User: The target is 7,8-dihydroneopterin aldolase from Alphaproteobacteria.

Target sequence: MNQPAPVQPLTVQEPAWRTRRIFVRDLVVPCLIGVHRHEKDGRQRVRINLDLDVAEDEAAHGDRLVNVVCYEEIISAIRRITDAGHINLVETLAERVADYCLGDPRVRMARVRIEKLDVFADAGSVGVEIERANRAQ

Starting minibinder: SALERLKREVLAFVEEGLREVEDEEDREAYEYLERMVREARNLMALFRAGFKFLFLIGEPDPAMERILDRVWDADEEYRRRHGPSGAAAQQ

Here is the predicted structure of the unmutated complex.
């Protein structure tokens, strides 16, 4: 009999991975953004929407701020990112925000929508939405 | 690389802070920062580690702010040279 000893399904607890959705809705910030010459002289209104899926099994730890993803911190970071200087593409801003969020391994997925509100009089907004995930880290 | 140089700067900041820290919550913030810096694989992850440290401490720290400004500038330069796809992992 050349079959290895049958591996019975381990009574392994399924990973008790749960995620919590952290979100920021409709954060509007002034931002130097865009590639056109007229866009380099003044700030435009940019609307940011963010959804993060955060692992709860690593956050079950005594109501400690060091152990959780906090949207106050994230909003403060977004403001710093948008204030750091001119950004050419909305995709670049979206990637920087996503990269920031995913810098915490507890964040499993980040969805970032960036909308320019002042580009066309007859469109409410134009922009991008991206979704990025932490894989095996 | 810029990433490895800046990680060393942050780790030096941590070592000095841990020698002087008296408060348990501040100690936890330094220990968090050390872990996150060692795990950071790109400049923005390093930026997040330092920025969350400032949030956890709850007060300004000019030395960390200067490091974060340099991390940001390095990330901008790296992206200009390598484009958006170059941010995933940095040497």
């Amino acid at each position: 009999m050349n079959q290895p000893a049958p591996v019975q399904p381990l009574t392994v607890q399924e990973p008790a991975w749960r995620t919590r959705r952290i979100f920021v809705r409709d954060l509007v910030v002034p931002c130097l953004i865009g590639v056109h010459r007229h866009e380099k002289d003044g700030r435009q209104r940019v609307r940011i929407n963010l959804d993060l899926d955060v692992a709860e099994d690593e956050a079950a730890h005594g109501d400690r701020l060091v152990n959780v993803v906090c949207y106050e911190e994230i909003i403060s970071a977004i403001r710093r990112i948008t204030d750091a200087g001119h950004i050419n593409l909305v995709e670049t801003l979206a990637e920087r925000v996503a990269d920031y969020c995913l810098g915490d391994p507890r964040v499993r997925m980040a969805r970032v929508r960036i909308e320019k509100l002042d580009v066309f009089a007859d469109a409410g907004s134009v922009g991008v939405e991206i979704e990025r995930a932490n894989r095996a880290q | 690389s810029a990433l490895e140089r800046l990680k060393r700067e942050v780790l030096a900041f941590v070592e000095e802070g841990l020698r002087e820290v008296e408060d348990e919550e501040d100690r936890e913030a330094y220990e968090y920062l050390e872990r996150m810096v060692r795990e950071a694989r790109n400049l923005m992850a390093l930026f997040r580690a330092g920025f969350k440290f400032l949030f956890l401490i709850g007060e300004p720290d000019p030395a960390m702010e200067r490091i974060l400004d340099r991390v940001w500038d390095a990330d901008e330069e790296y992206r200009r040279r390598h484009g958006p796809s170059g941010a995933a992992a940095q040497q």

Advisor: Every structure, gain and loss described here is a computational estimate, not a measurement.

User: Up, down, or flat: binding after F47M+F51L?

Advisor: Down, by prediction. On binder helix 3, both phenylalanines lie against target R80 and Y100. M47 loses R80, and L51 loses target S76. Broad rings probably fill this surface better, though the two effects can't be separated. The starting design remains the template.

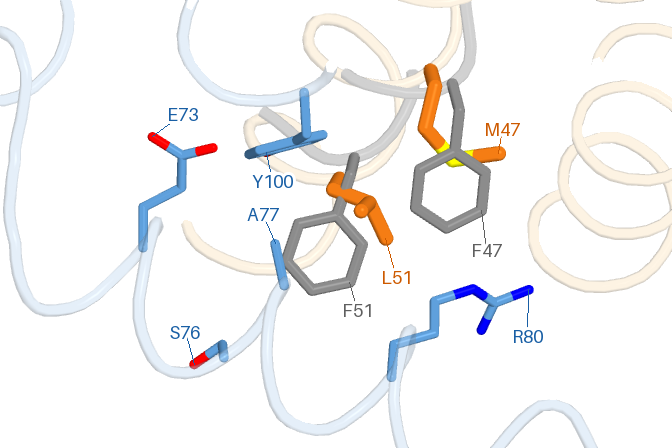
F47M+F51L near target S76, R80 and Y100, with old side chains gray, new ones orange and target residues blue. These views use one predicted model apiece and draw its polar contacts as dashes; the text counts only contacts that most of the models share.

User: Sort M44Q+K52Y+E65Y+D69Q into one of three bins: stronger binder, weaker binder, or no change.

Advisor: A much weaker binder is predicted, with no reliable placement on the target. In the template, M44 touches target D99 and Y100, K52 hydrogen-bonds to the target's V68 backbone, and E65 and D69 form salt bridges with target R80. Removing both acids may contribute.

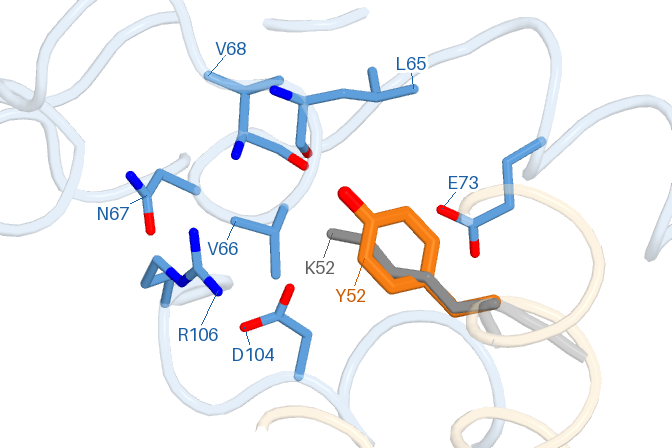
K52Y, overlaid on the template's pose, near target V68, E73 and R106.

User: Does F55K+D75W+E76Y+R79E make this a better binder?

Advisor: No, a far worse one in the predictions, and its position is uncertain. Binder F55 normally covers target L65, C70, E72 and E73, while E76 and R79 pair with target R96 and D99, respectively. D75 only grazes R96. Losing a ring and both charge pairs could explain the drop.

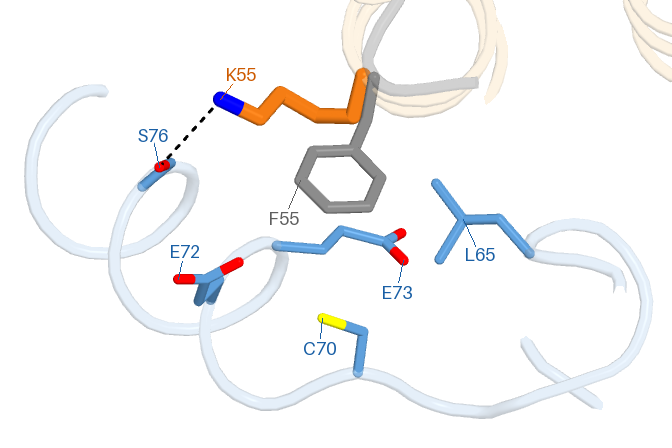
F55K beside target L65, C70, E72 and E73.

User: How would binding shift if the binder took on E28Y+F51K+E76D+R79E?

Advisor: It is expected to weaken sharply, and no convincing complex emerges. The mutations remove binder E28's charge pairing with target R64, put a charge into F51's packed site, shorten E76 and place an acid opposite target D99. Any of these could hurt.

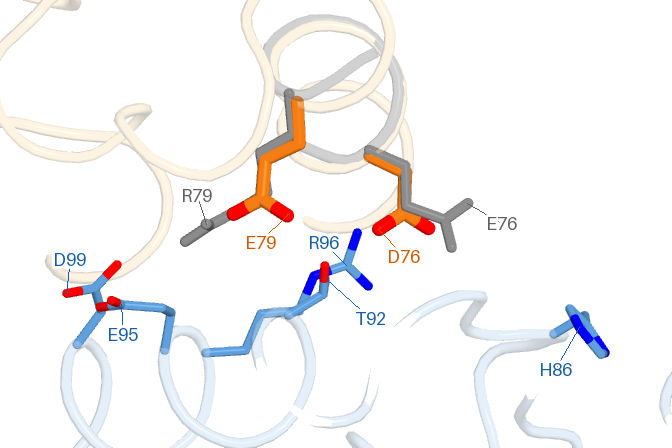
E76D+R79E, overlaid on the template's pose, near target R96 and D99.

User: Up, down, or flat after E28D+R48K+F51L+E76W?

Advisor: Far down, as computed, with no dependable pose. In the template, R48 pairs with target E73 and hydrogen-bonds to the backbone of target Y100 and C101. Lysine keeps the charge but may not reproduce that network. The binder also gives up F51's ring, E76's charge and some of E28's reach.

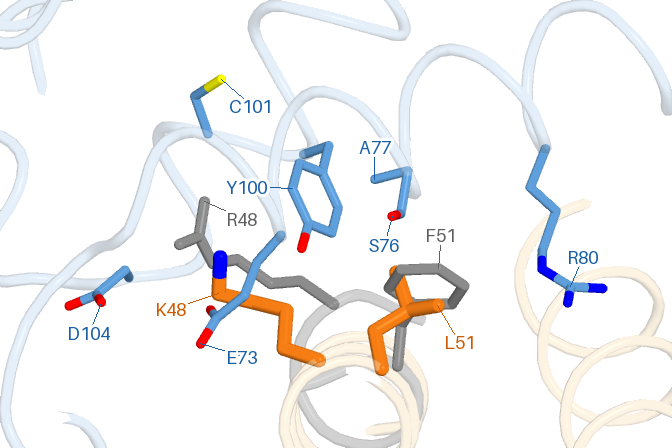
R48K+F51L near target E73, R80, Y100 and C101.

User: Which bin for Y32F+F47H+R48Q+R79I: stronger, weaker, or no change?

Advisor: Predicted to be much weaker, with the new contacts unclear. Binder Y32, which rests on target V66, loses its hydroxyl, position 47 becomes more polar, and the arginines that pair with target E73 and D99 are gone. No single cause is isolated.

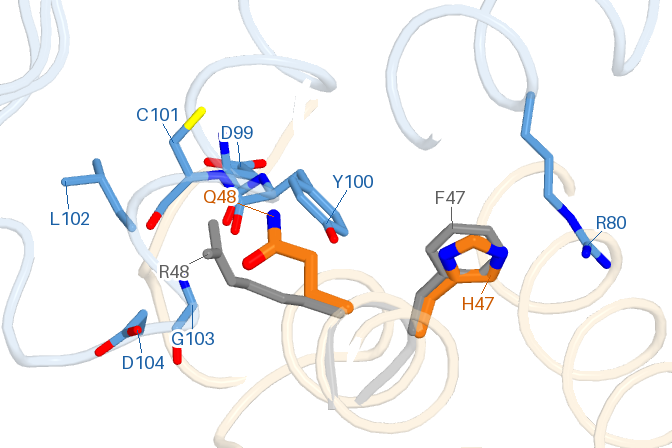
F47H+R48Q, overlaid on the template's pose, near target R80, Y100 and C101.

User: Does R79D alone make a better binder?

Advisor: No, a worse one is predicted. On helix 4, R79 forms a salt bridge with target D99 despite lying against positive target R96. The short aspartate loses that bridge and hardly reaches R96. Binder R48 also loses its hydrogen bond to target C101, while K52 gains a bridge to target E73. Pairing with D99 seems worth the nearby repulsion.

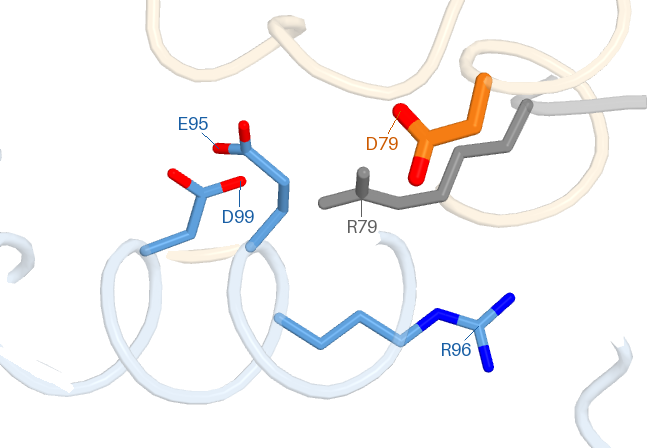
R79D beside target E95, R96 and D99.

User: How would binding shift with R41K+F47L+R48D+L56A?

Advisor: Modelled binding weakens greatly, leaving no trustworthy arrangement. In the template, loop residue R41 hydrogen-bonds to target Q137, and L56 sits against target L65 and V66. Shrinking L56 and F47 probably costs packing, and D48 could repel target E73 and D104.

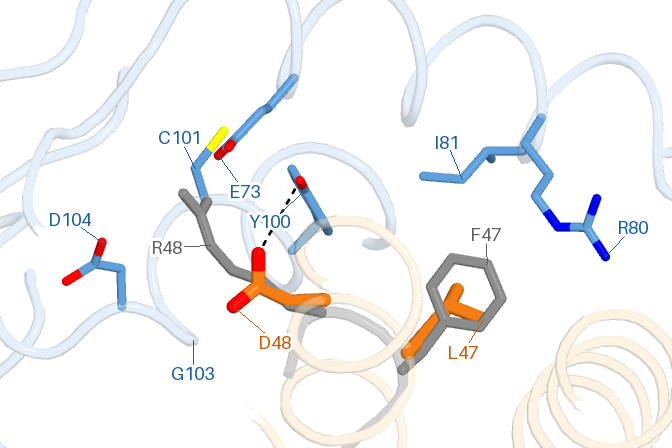
F47L+R48D near target E73, R80, Y100 and D104.

User: Up, down, or flat after E39I+M44I+F51V+A87H?

Advisor: Down, in the predictions. Binder I44 loses target Y100 and V51 loses target S76, while positions 39 and 87 still only brush the target. The bridge from binder D69 to target R80 also disappears. The branched replacements on helix 3 may lack the necessary reach.

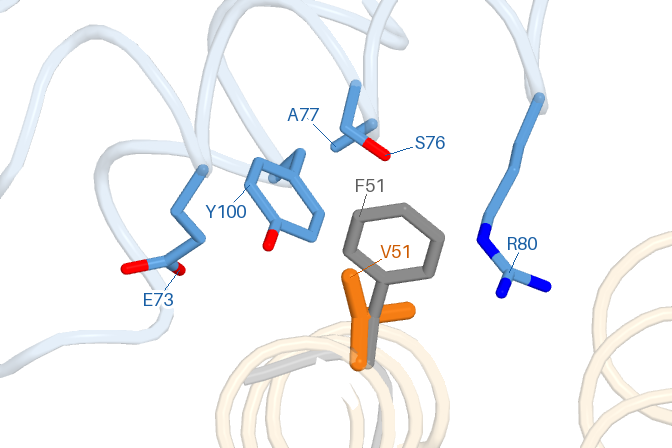
F51V near target S76, A77, R80 and Y100.

User: Sort D73K+A88R: stronger, weaker, or no change.

Advisor: Stronger, by prediction, and this variant becomes the template. On helix 5, A88 has no stable target contact, but R88 forms salt bridges with target E95 and D99 and leans on target R132 despite their like charges. Binder A45 and P84 also gain contact with target G103 and E95, respectively. Position 73 stays off the interface, so A88R is the likelier cause, though it isn't tested alone.

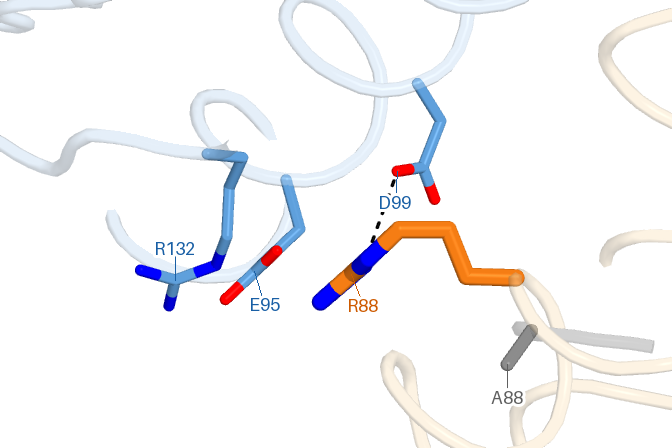
A88R beside target E95, D99 and R132.

User: Does R48H make this a better binder?

Advisor: Yes, it is predicted to, and it joins the template. H48 keeps the hydrogen bond to target Y100's backbone and still fits against target Y100, G103 and D104. It gives up target C101 and the bridge to target E73, which binder K52 takes over. A compact polar ring may suit this site while lysine supplies the charge.

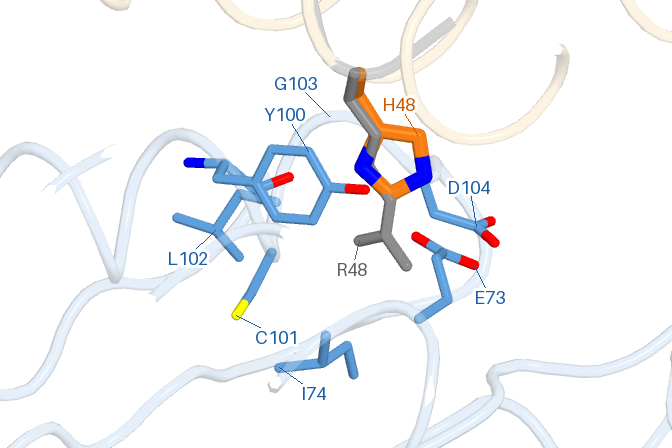
R48H near target E73, Y100, G103 and D104.

User: How would binding shift with E16R+L43F?

Advisor: It is expected to weaken. Neither position, on helices 1 and 3, holds a lasting target contact before or after. Elsewhere, binder L68 loses target R80 and D75 gains a bridge to target R96. These contacts don't clearly explain the result.

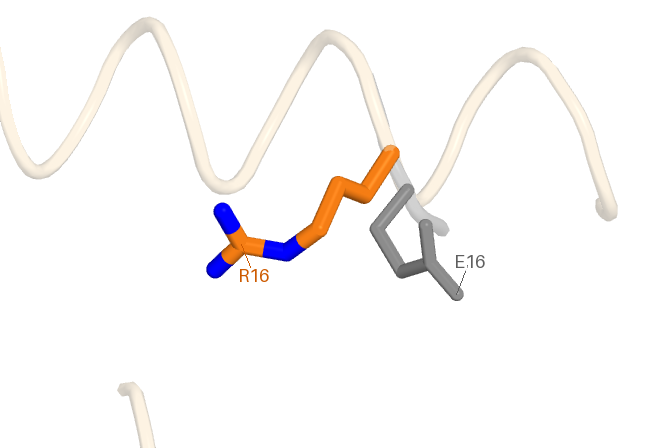
E16R, with no target residue close enough to draw.

User: Up, down, or flat after E25D+L68T+S85E+A89N?

Advisor: Up, as computed, so all four enter the template. On helix 2, E25 only skims target R64, whereas D25 forms a salt bridge with it, and binder E28 now touches target V66. This may outweigh what binder T68 and E65 lose at target R80, namely packing and a salt bridge. Positions 85 and 89 have no steady contact, and no mutation can take sole credit.

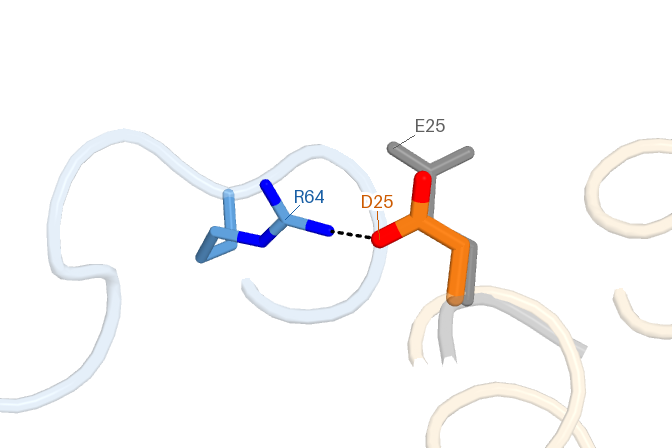
E25D beside target R64.

User: Which bin for F47I: stronger, weaker, or no change?

Advisor: Weaker, by prediction. Like methionine earlier, I47 keeps target Y100 but loses target R80. The salt bridges made by binder K52 and D69 vanish too. This single mutation suggests that the phenyl ring matters for spanning R80 and Y100.

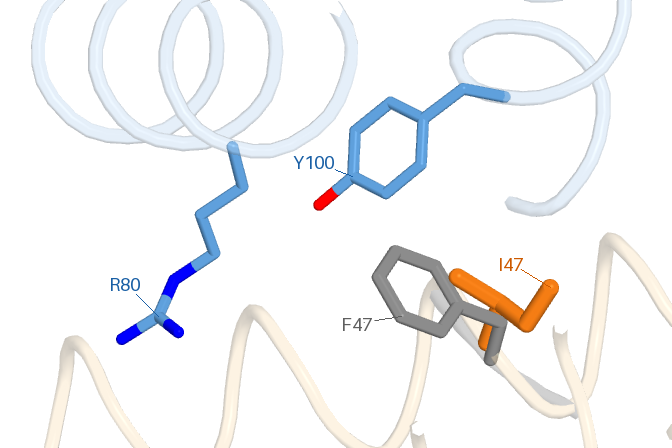
F47I near target R80 and Y100.

User: Does L43E make a better binder?

Advisor: No, a far worse one is predicted. Neither side chain steadily touches the target, yet binder R88 loses its bridges to target E95 and D99, and P84 loses E95. Leucine may support the binder's own fold and help position helix 5, a role that neither a charge nor the bulkier phenylalanine tried earlier would necessarily fill.

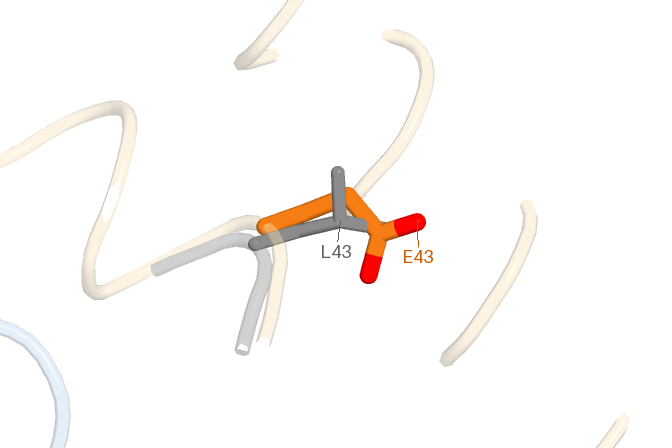
L43E, with no target residue near enough to show.

User: How would binding shift with R41L+M44K+H48F+F51L?

Advisor: It is predicted to weaken severely, with no credible pose. F48's side chain cannot make H48's hydrogen bond to target Y100, and binder M44 and F51, which touch that same tyrosine, change too, as does R41 beside target Q137. Disruption around Y100 is a plausible cause.

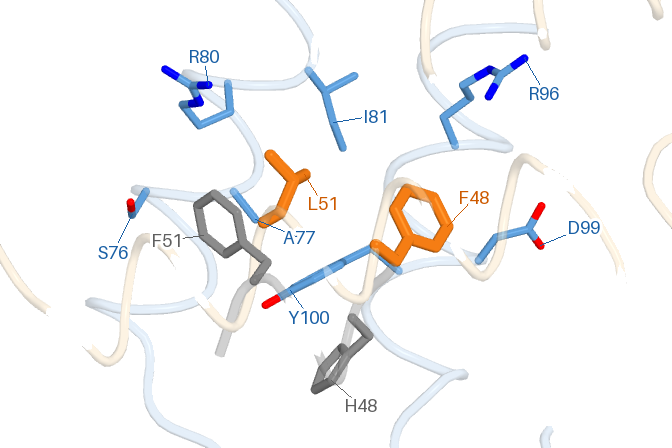
H48F+F51L near target S76, R80 and Y100.

User: Which design is best overall?

Advisor: The one carrying E25D+R48H+L68T+D73K+S85E+A88R+A89N. Its predicted binding is far better than the start's, and its interface is confidently modelled.

Final sequence: SALERLKREVLAFVEEGLREVEDEDDREAYEYLERMVREARNLMALFHAGFKFLFLIGEPDPAMERITDRVWKADEEYRRRHGPEGARNQQ

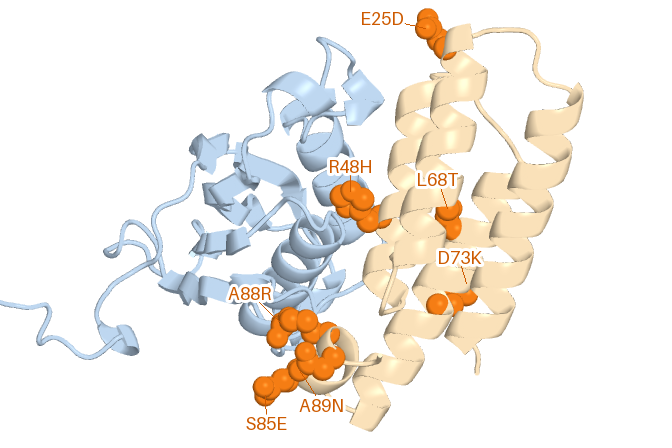
The final complex, with the target pale blue, the binder pale orange and mutated side chains as orange spheres.

User: What does this target want from a binder?

Advisor: The predictions favor a core on binder helix 3: phenylalanines at 47 and 51 across target R80 and Y100, methionine at 44, and histidine at 48 donating a hydrogen bond to Y100's backbone. Binder F55, L56 and W72 extend the packing, though none is tested alone.

Around that core, they favor complementary charges: binder acids at 25 and 28 for target R64, at 69 for R80 and at 76 for R96, with binder K52 for target E73, R79 for D99, and R88 for E95 and D99. They disfavor aliphatic replacements for the central rings, an acid at 79, and a charge at 43, even though that position makes no steady contact with the target.